# Designing a nanobody against Clostridiales SecB

How does a binder grip a surface that is partly greasy and partly charged? This site on SecB, a preprotein translocase subunit from a Clostridiales bacterium, offers valines on its strands, lysines and an arginine around them, and a polar loop. Covering the nonpolar parts releases water, but polar groups buried along the way need new partners.

Target sequence: MPTTSFKGYNIVEFSFANKLPPGAQIQLENKYQFNVKYASNKTCVGEMSIRVADRSNAESFFVSLLLRGVFTFTPGTAKEEIHIETYKTLFPYARAYISTVTAGAGIPPIIIPEVDIESQSIYRFDIKPKDS

Starting nanobody (VHH): QVQLQESGGGLVQAGGSLRLSCAASGTTSDIVEMGWYRQAPGKERELVAGIFDIGTPEYADSVKSRFTISRDNAKNTVYLQMNSLKPEDTAVYYCAADFLGDDEYTYWGQGTQVTVSS

Predicted complex (target, then binder):
């Protein structure tokens, strides 16, 4: 039984640039950020920020997405558990959106790989990292 | 910072209906959920119904088929239509607004009495 309940999502911001000359070699670099903000002892919002950009020309070729999901959770659930579950729930929507809009932009669709945040204790907006 | 104005409570016979309203004023941009809680004498305050800013409603199991929550985003107002009322629904009903923030951050209305006679 999941400890969170997904209530819906929306795209907050999306931007795309492709200013590279024809035939340019592209080497993509992905940067992911995920944070959970709390509204009560039972409601939270996951914020997923993804940037895919050319390593050498990050401002000439990029895709940037900010996606927001609303969840409820069982009161008393550990925040680490909530972060992991909400990330896993939201990530497929971000992947689908980026692949769809890049295909619609006339380029080969970009399919972002999933990052395993269970093994990482990195940046979180609402929770101070352990040993900051 | 946020003020909640409730209306619509009262006395009604079992099987009857009431409609509660709650208007939010002030700084409302970070409200992620608005809804209704109730508290009967000697009991804990419990969620009755809520509606998230994305439009999804939620209901306590005891009211799910009888109560309907709706929201007018232009007026920052939520409505609770209560049908097929039972004596067990007797309580003070509180409007609540949940703010997105660091901690639990809920604004409460003053409460409106709903009394259902048998």
């Amino acid at each position: 039984m999941p400890t969170t309940s997904f209530k819906g999502y929306n795209i907050v911001e999306f931007s795309f640039a492709n200013k590279l000359p024809p035939g340019a070699q592209i080497q993509l670099e992905n940067k992911y950020q995920f944070n959970v903000k709390y509204a009560s002892n039972k409601t939270c919002v996951g914020e997923m920020s993804i940037r895919v950009a050319d390593r050498s020309n990050a401002e000439s070729f990029f895709v940037s997405l900010l996606l927001r999901g609303v969840f409820t959770f069982t009161p008393g659930t550990a925040k680490e558990e909530i972060h992991i579950e909400t990330y896993k729930t939201l990530f497929p929507y971000a992947r689908a959106y980026i692949s769809t809009v890049t295909a619609g932009a006339g380029i080969p669709p970009i399919i972002i790989p999933e990052v395993d945040i269970e093994s990482q204790s990195i940046y979180r907006f609402d929770i101070k990292p352990k040993d900051s | 910072q946020v003020q909640l104005q409730e209306s619509g409570g009262g006395l009604v016979q079992a099987g009857g209906s009431l409609r509660l309203s709650c208007a939010a004023s002030g700084t409302t941009s970070d409200i992620v959920e608005m809804g209704w809680y109730r508290q009967a004498p000697g009991k804990e305050r419990e969620l009755v119904a809520g509606i998230f800013d994305i439009g999804t409603p939620e209901y306590a199991d005891s009211v799910k088929s009888r109560f309907t929550i709706s929201r007018d985003n232009a007026k920052n107002t939520v409505y609770l239509q209560m049908n097929s009322l039972k004596p067990e629904d007797t309580a003070v009903y509180y409007c609540a607004a949940d703010f997105l923030g660091d901690d639990e951050y809920t604004y409460w209305g003053q409460g409106t009495q709903v009394t259902v006679s048998s």

Numbering runs sequentially along each chain rather than by an antibody scheme. All structures and changes in binding here are computed, and none is confirmed by measurement.

At the start, the binder's V32, F52, I54 and L100 cover the target's V45 and V70. Its E33 and E58 pair with the target's K42, its D53 pairs with R68, and its D98 hydrogen-bonds to S40.

## D30N and D102G

After D30N and D102G, the binder is predicted to hold the target more tightly than the starting design does. Neither position, in CDR1 and CDR3 respectively, keeps a steady target contact before or after. Elsewhere, the binder's E58 switches from the target's K42 to K7, D98 pairs with K42, and V32 takes over from F52 against T43. The gain may be indirect, through charge or loop shape, and cannot be assigned to either replacement. Both are carried forward.

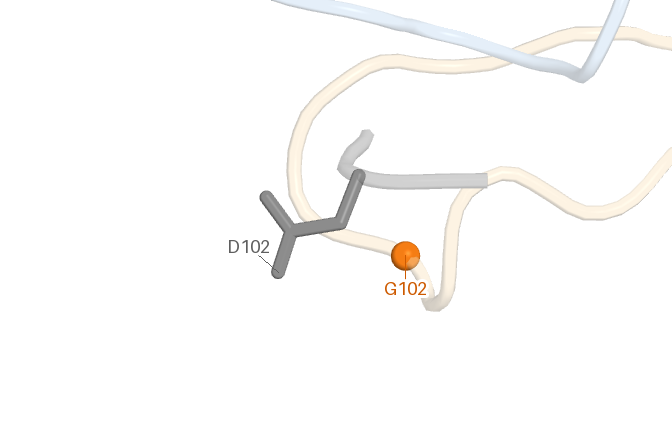
D102G, with the old binder laid onto the new pose and no target residue near enough to draw; close-ups show old side chains in gray, new ones in orange and target residues in blue. Here and below, any dashes link polar atoms that lie close in one sampled model; the discussion ignores those that don't recur across predictions.

## I54S

Predicted affinity after I54S stands far below that of the best design so far. In CDR2, isoleucine rests against the target's K7, G8 and V70, whereas the serine variant has no reliable modelled pose. A small hydroxyl side chain probably cannot replace the fitted nonpolar cover that isoleucine provides.

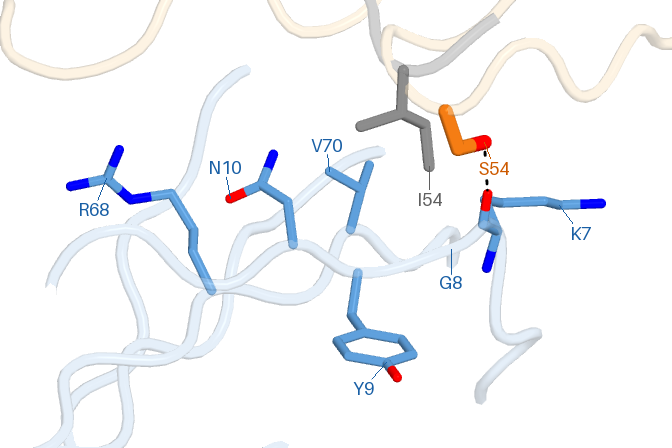
I54S beside target residues K7, G8, Y9, N10, R68 and V70.

## E58R

Against the best design so far, the E58R variant ranks far lower for predicted binding. This CDR2 glutamate forms a salt bridge with the target's K7, while arginine only grazes N41, T43 and T72. The binder's E33 also loses its bridge to K42, and new contacts elsewhere do not compensate. Reversing a charge near lysines is the likely problem.

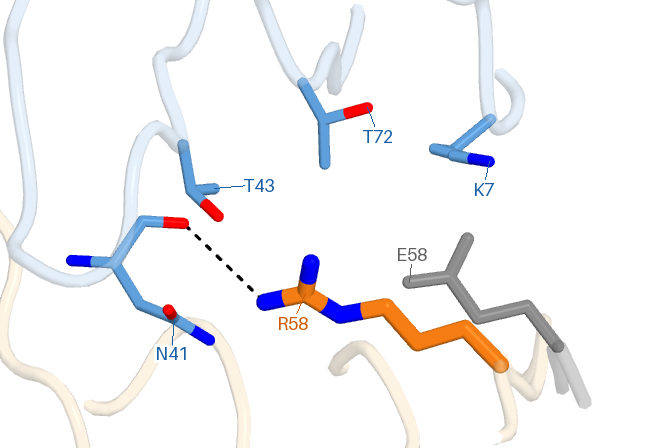
E58R with target residues K7, N41, T43 and T72.

## F52H

F52H is predicted to weaken binding greatly. The CDR2 phenylalanine lies against the target's K7, V70 and T72; with histidine, no dependable pose emerges. The smaller, more polar ring presumably matches this patch poorly.

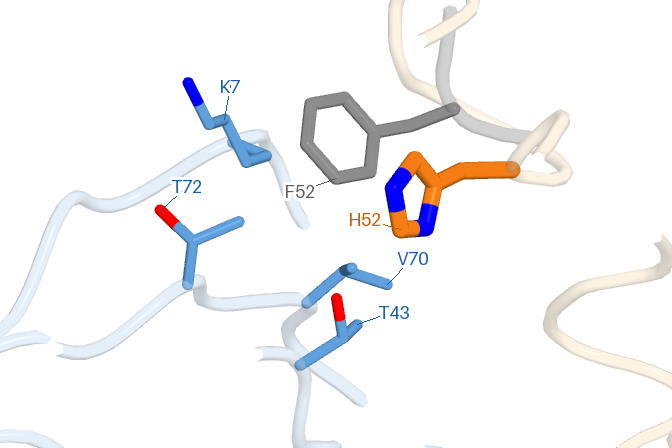
F52H near the target's K7, T43, V70 and T72.

## E104G

After E104G, the modelled binder holds the target more loosely than the best design so far does. In CDR3, glutamate contacts the target's Y38 and S40 and forms a salt bridge with K79. Glycine merely brushes A39 and S40. The lost packing and charge pair appear to outweigh any relief from removing an acid near the target's D126.

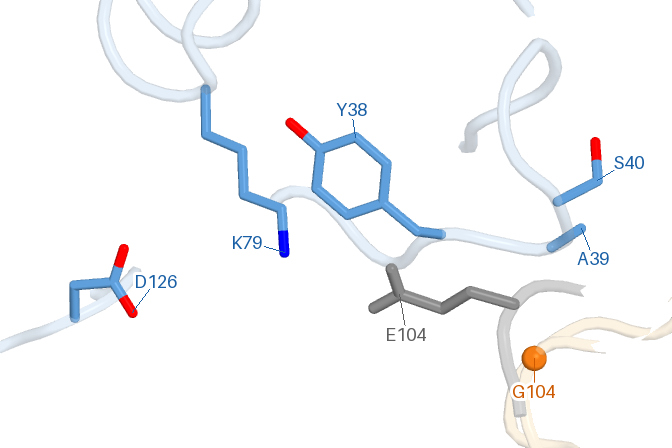
E104G with target residues Y38, A39, S40, K79 and D126.

## F99I

Computed affinity after F99I stands above that of the best design so far. In CDR3, phenylalanine only skims the target's A39, and isoleucine only skims Y38 and A39, so the contacts do not explain the gain. A branched side chain might suit the loop's shape. I99 is carried forward.

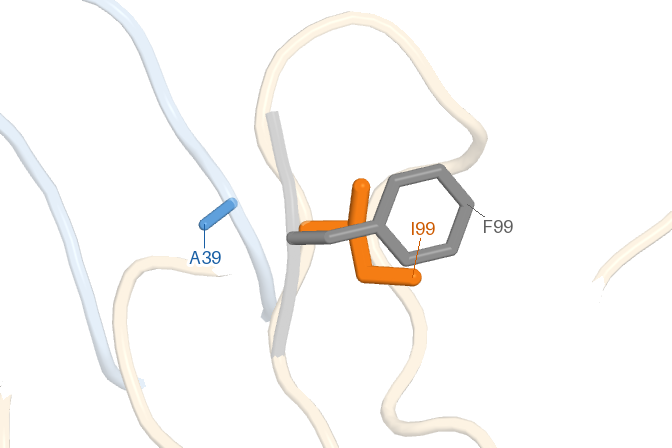
F99I beside the target's A39.

## D53L and D98R

The variant with D53L and D98R ranks far below the best design so far for predicted binding. D53, in CDR2, pairs with the target's R68. D98, in CDR3, nestles against A39, hydrogen-bonds to S40 and T43, and pairs with K42. The variant has no trustworthy pose. Leucine cannot form a salt bridge, and arginine could repel K42, but their shares of the loss cannot be separated.

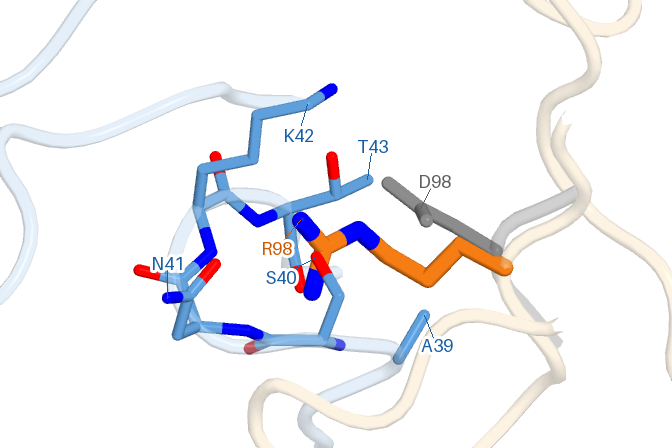
D98R, with the variant laid onto the earlier design's pose, near target residues A39, S40, N41, K42 and T43.

## F52W

F52W is predicted to weaken binding. Tryptophan touches the same target residues as phenylalanine: K7, V70 and T72. However, the binder's E33 loses its hydrogen bond to T43 and L100 leaves Y38 and A39, although G101 gains a backbone bond to Y38. The larger ring may shift the binder. Together with histidine, this suggests that both size and polarity matter here.

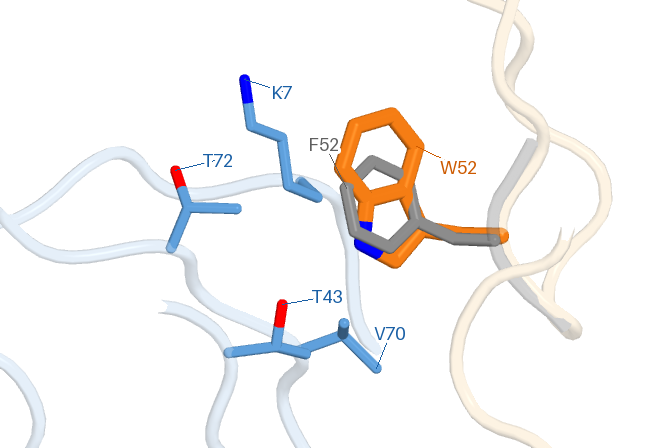
F52W among the target's K7, T43, V70 and T72.

## D98E

After D98E, the binder is expected to hold the target more loosely than the best design so far does. Of aspartate's contacts with the target loop and T43, glutamate retains only the hydrogen bond to S40. The binder's E104 also loses its bridge to K79. The charge is unchanged, so the extra methylene probably puts the carboxylate out of position.

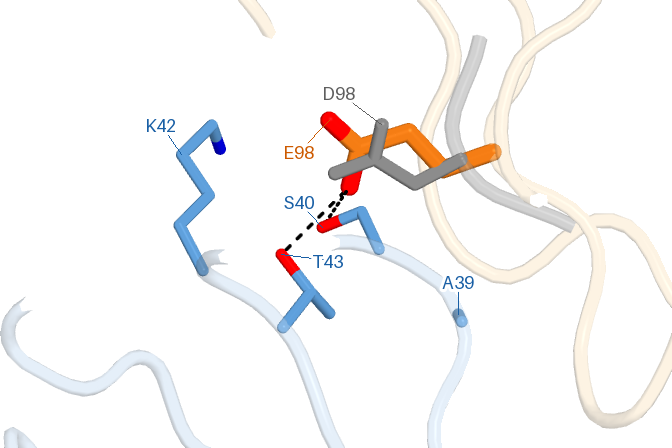
D98E with target residues A39, S40, K42 and T43.

## I54F and T106V

Predicted affinity after I54F and T106V falls far below that of the best design so far. Phenylalanine contacts the target's G8 and V70, as isoleucine does, and CDR3 position 106 has only glancing contact either way. The binder's T56 loses its hydrogen bond to the K7 backbone, and E33 its bond to T43. A bulky ring may displace CDR2, though T106V could also contribute.

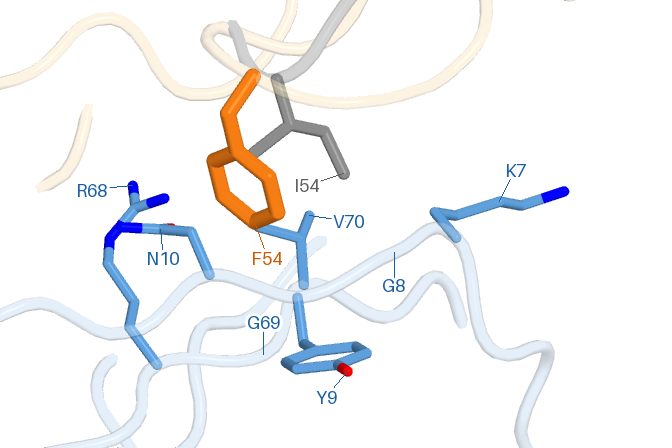
I54F beside target residues K7, G8, Y9, N10, R68, G69 and V70.

## F52Y and I99N

Compared with the best design so far, the variant with F52Y and I99N ranks lower for predicted binding. Tyrosine keeps phenylalanine's contacts with the target's K7, V70 and T72, and asparagine, like isoleucine, hardly reaches A39. The contacts offer no clear explanation, and either added polar group could be responsible.

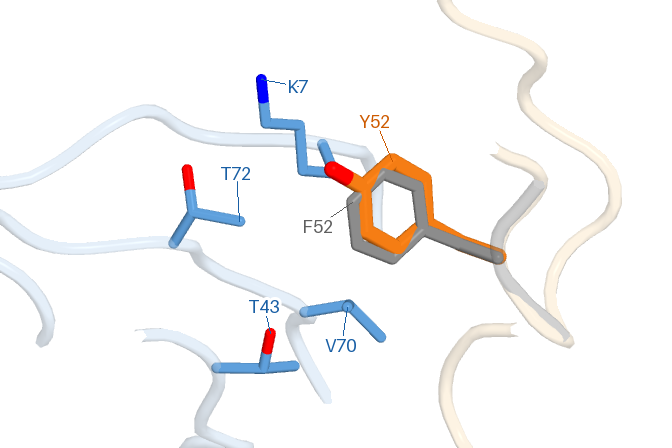
F52Y with the target's K7, T43, V70 and T72.

## V32L and Y105K

V32L and Y105K together are predicted to strengthen binding. In CDR1, leucine keeps valine's contacts with the target's A39, T43 and V45 and extends to C44 and V70. In CDR3, position 105 goes from light contact to a backbone-to-backbone hydrogen bond with A39, which does not use the lysine's charge. The binder's E33 loses its bond to T43, and L100 leaves Y38. Fuller nonpolar coverage and the backbone bond may both help, but neither replacement is tested alone. Both are carried forward.

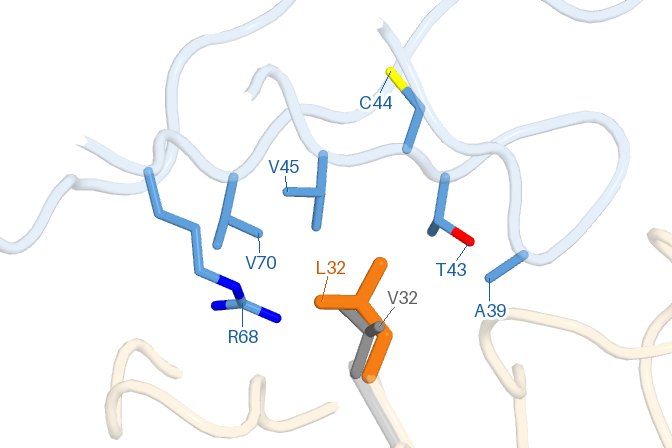
V32L against target residues A39, T43, C44, V45, R68 and V70.

## D98W

After D98W, the binder is predicted to hold the target far more loosely than the best design so far does. Tryptophan still rests on the target's A39 and S40 but loses aspartate's hydrogen bonds to S40 and T43. Gains elsewhere do not make up the difference. These hydroxyls seem to need a compact, well-placed acceptor.

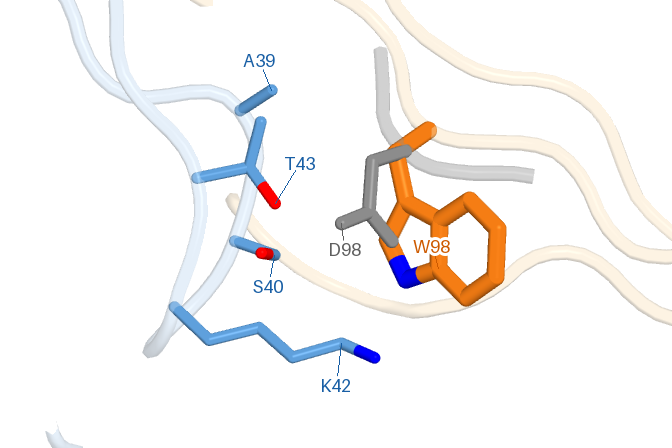
D98W near the target's A39, S40, K42 and T43.

## D98Y and G101D

Computed affinity after D98Y and G101D stands far below that of the best design so far. Tyrosine lies against the target's S40, K42 and T43 without aspartate's hydrogen bonds. CDR3 position 101 goes from grazing Y38 to having no steady contact. The result fits the pattern at position 98, but losing glycine's flexibility may also matter.

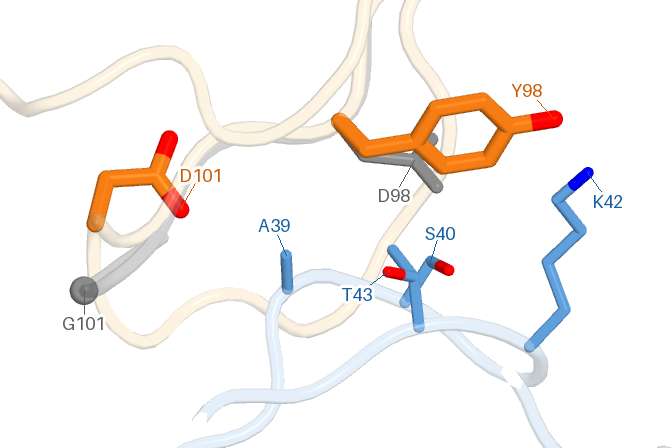
D98Y and G101D, with target residues A39, S40, K42 and T43.

## L32I and D98N

The variant with L32I and D98N ranks far lower for predicted binding than the best design so far. Isoleucine keeps the target's A39 and V45 but gives up T43, C44 and V70, perhaps because it branches closer to the backbone. Asparagine keeps the hydrogen bond to T43 but loses the one to S40, along with the negative charge. Either conservative replacement could account for the drop.

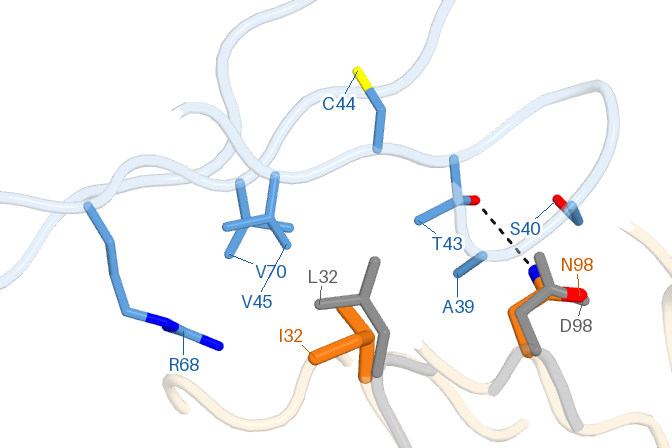
L32I and D98N, with target residues A39, S40, T43, C44, V45, R68 and V70.

## The resulting design

The best design overall carries D30N, V32L, F99I, D102G and Y105K. Its predicted binding is far stronger than that of the start, and its interface is modelled with confidence.

Final sequence: QVQLQESGGGLVQAGGSLRLSCAASGTTSNILEMGWYRQAPGKERELVAGIFDIGTPEYADSVKSRFTISRDNAKNTVYLQMNSLKPEDTAVYYCAADILGGDEKTYWGQGTQVTVSS

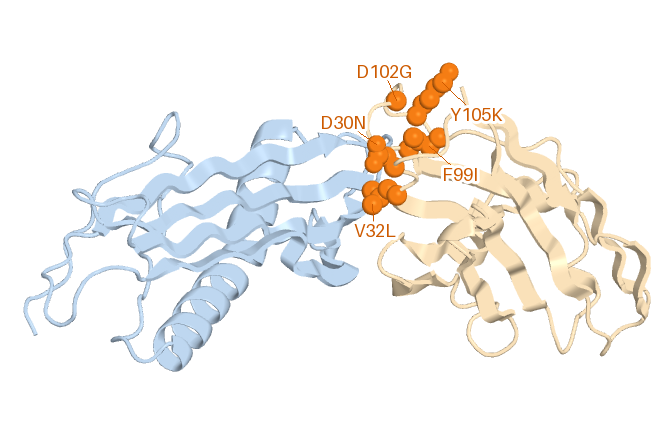
The whole final complex, with the target in pale blue, the binder in pale orange and side chains that differ from the start as orange spheres.

## What this target wants from a binder

The predictions favor closely fitted nonpolar side chains over the target's V45 and V70: the binder's F52 and I54, alongside L32 and L100. Leucine at 32 is supported only by paired replacements, and L100 is never varied.

Around this patch they favor acids facing the target's basic residues, notably the binder's E58 opposite K7 and E104 opposite K79. Its E33 and D53 pair with K42 and R68, though neither is tested alone. Position 98 appears to need aspartate, whose short carboxylate reaches both S40 and T43 of the target. At the margins, the predictions favor I99, N30 together with G102, and K105 in company with L32.

They argue against a polar or larger ring at binder position 52, a small polar residue at 54 (and possibly a bulky one), a positive charge at 58, removing the side chain at 104, and lengthening or enlarging D98.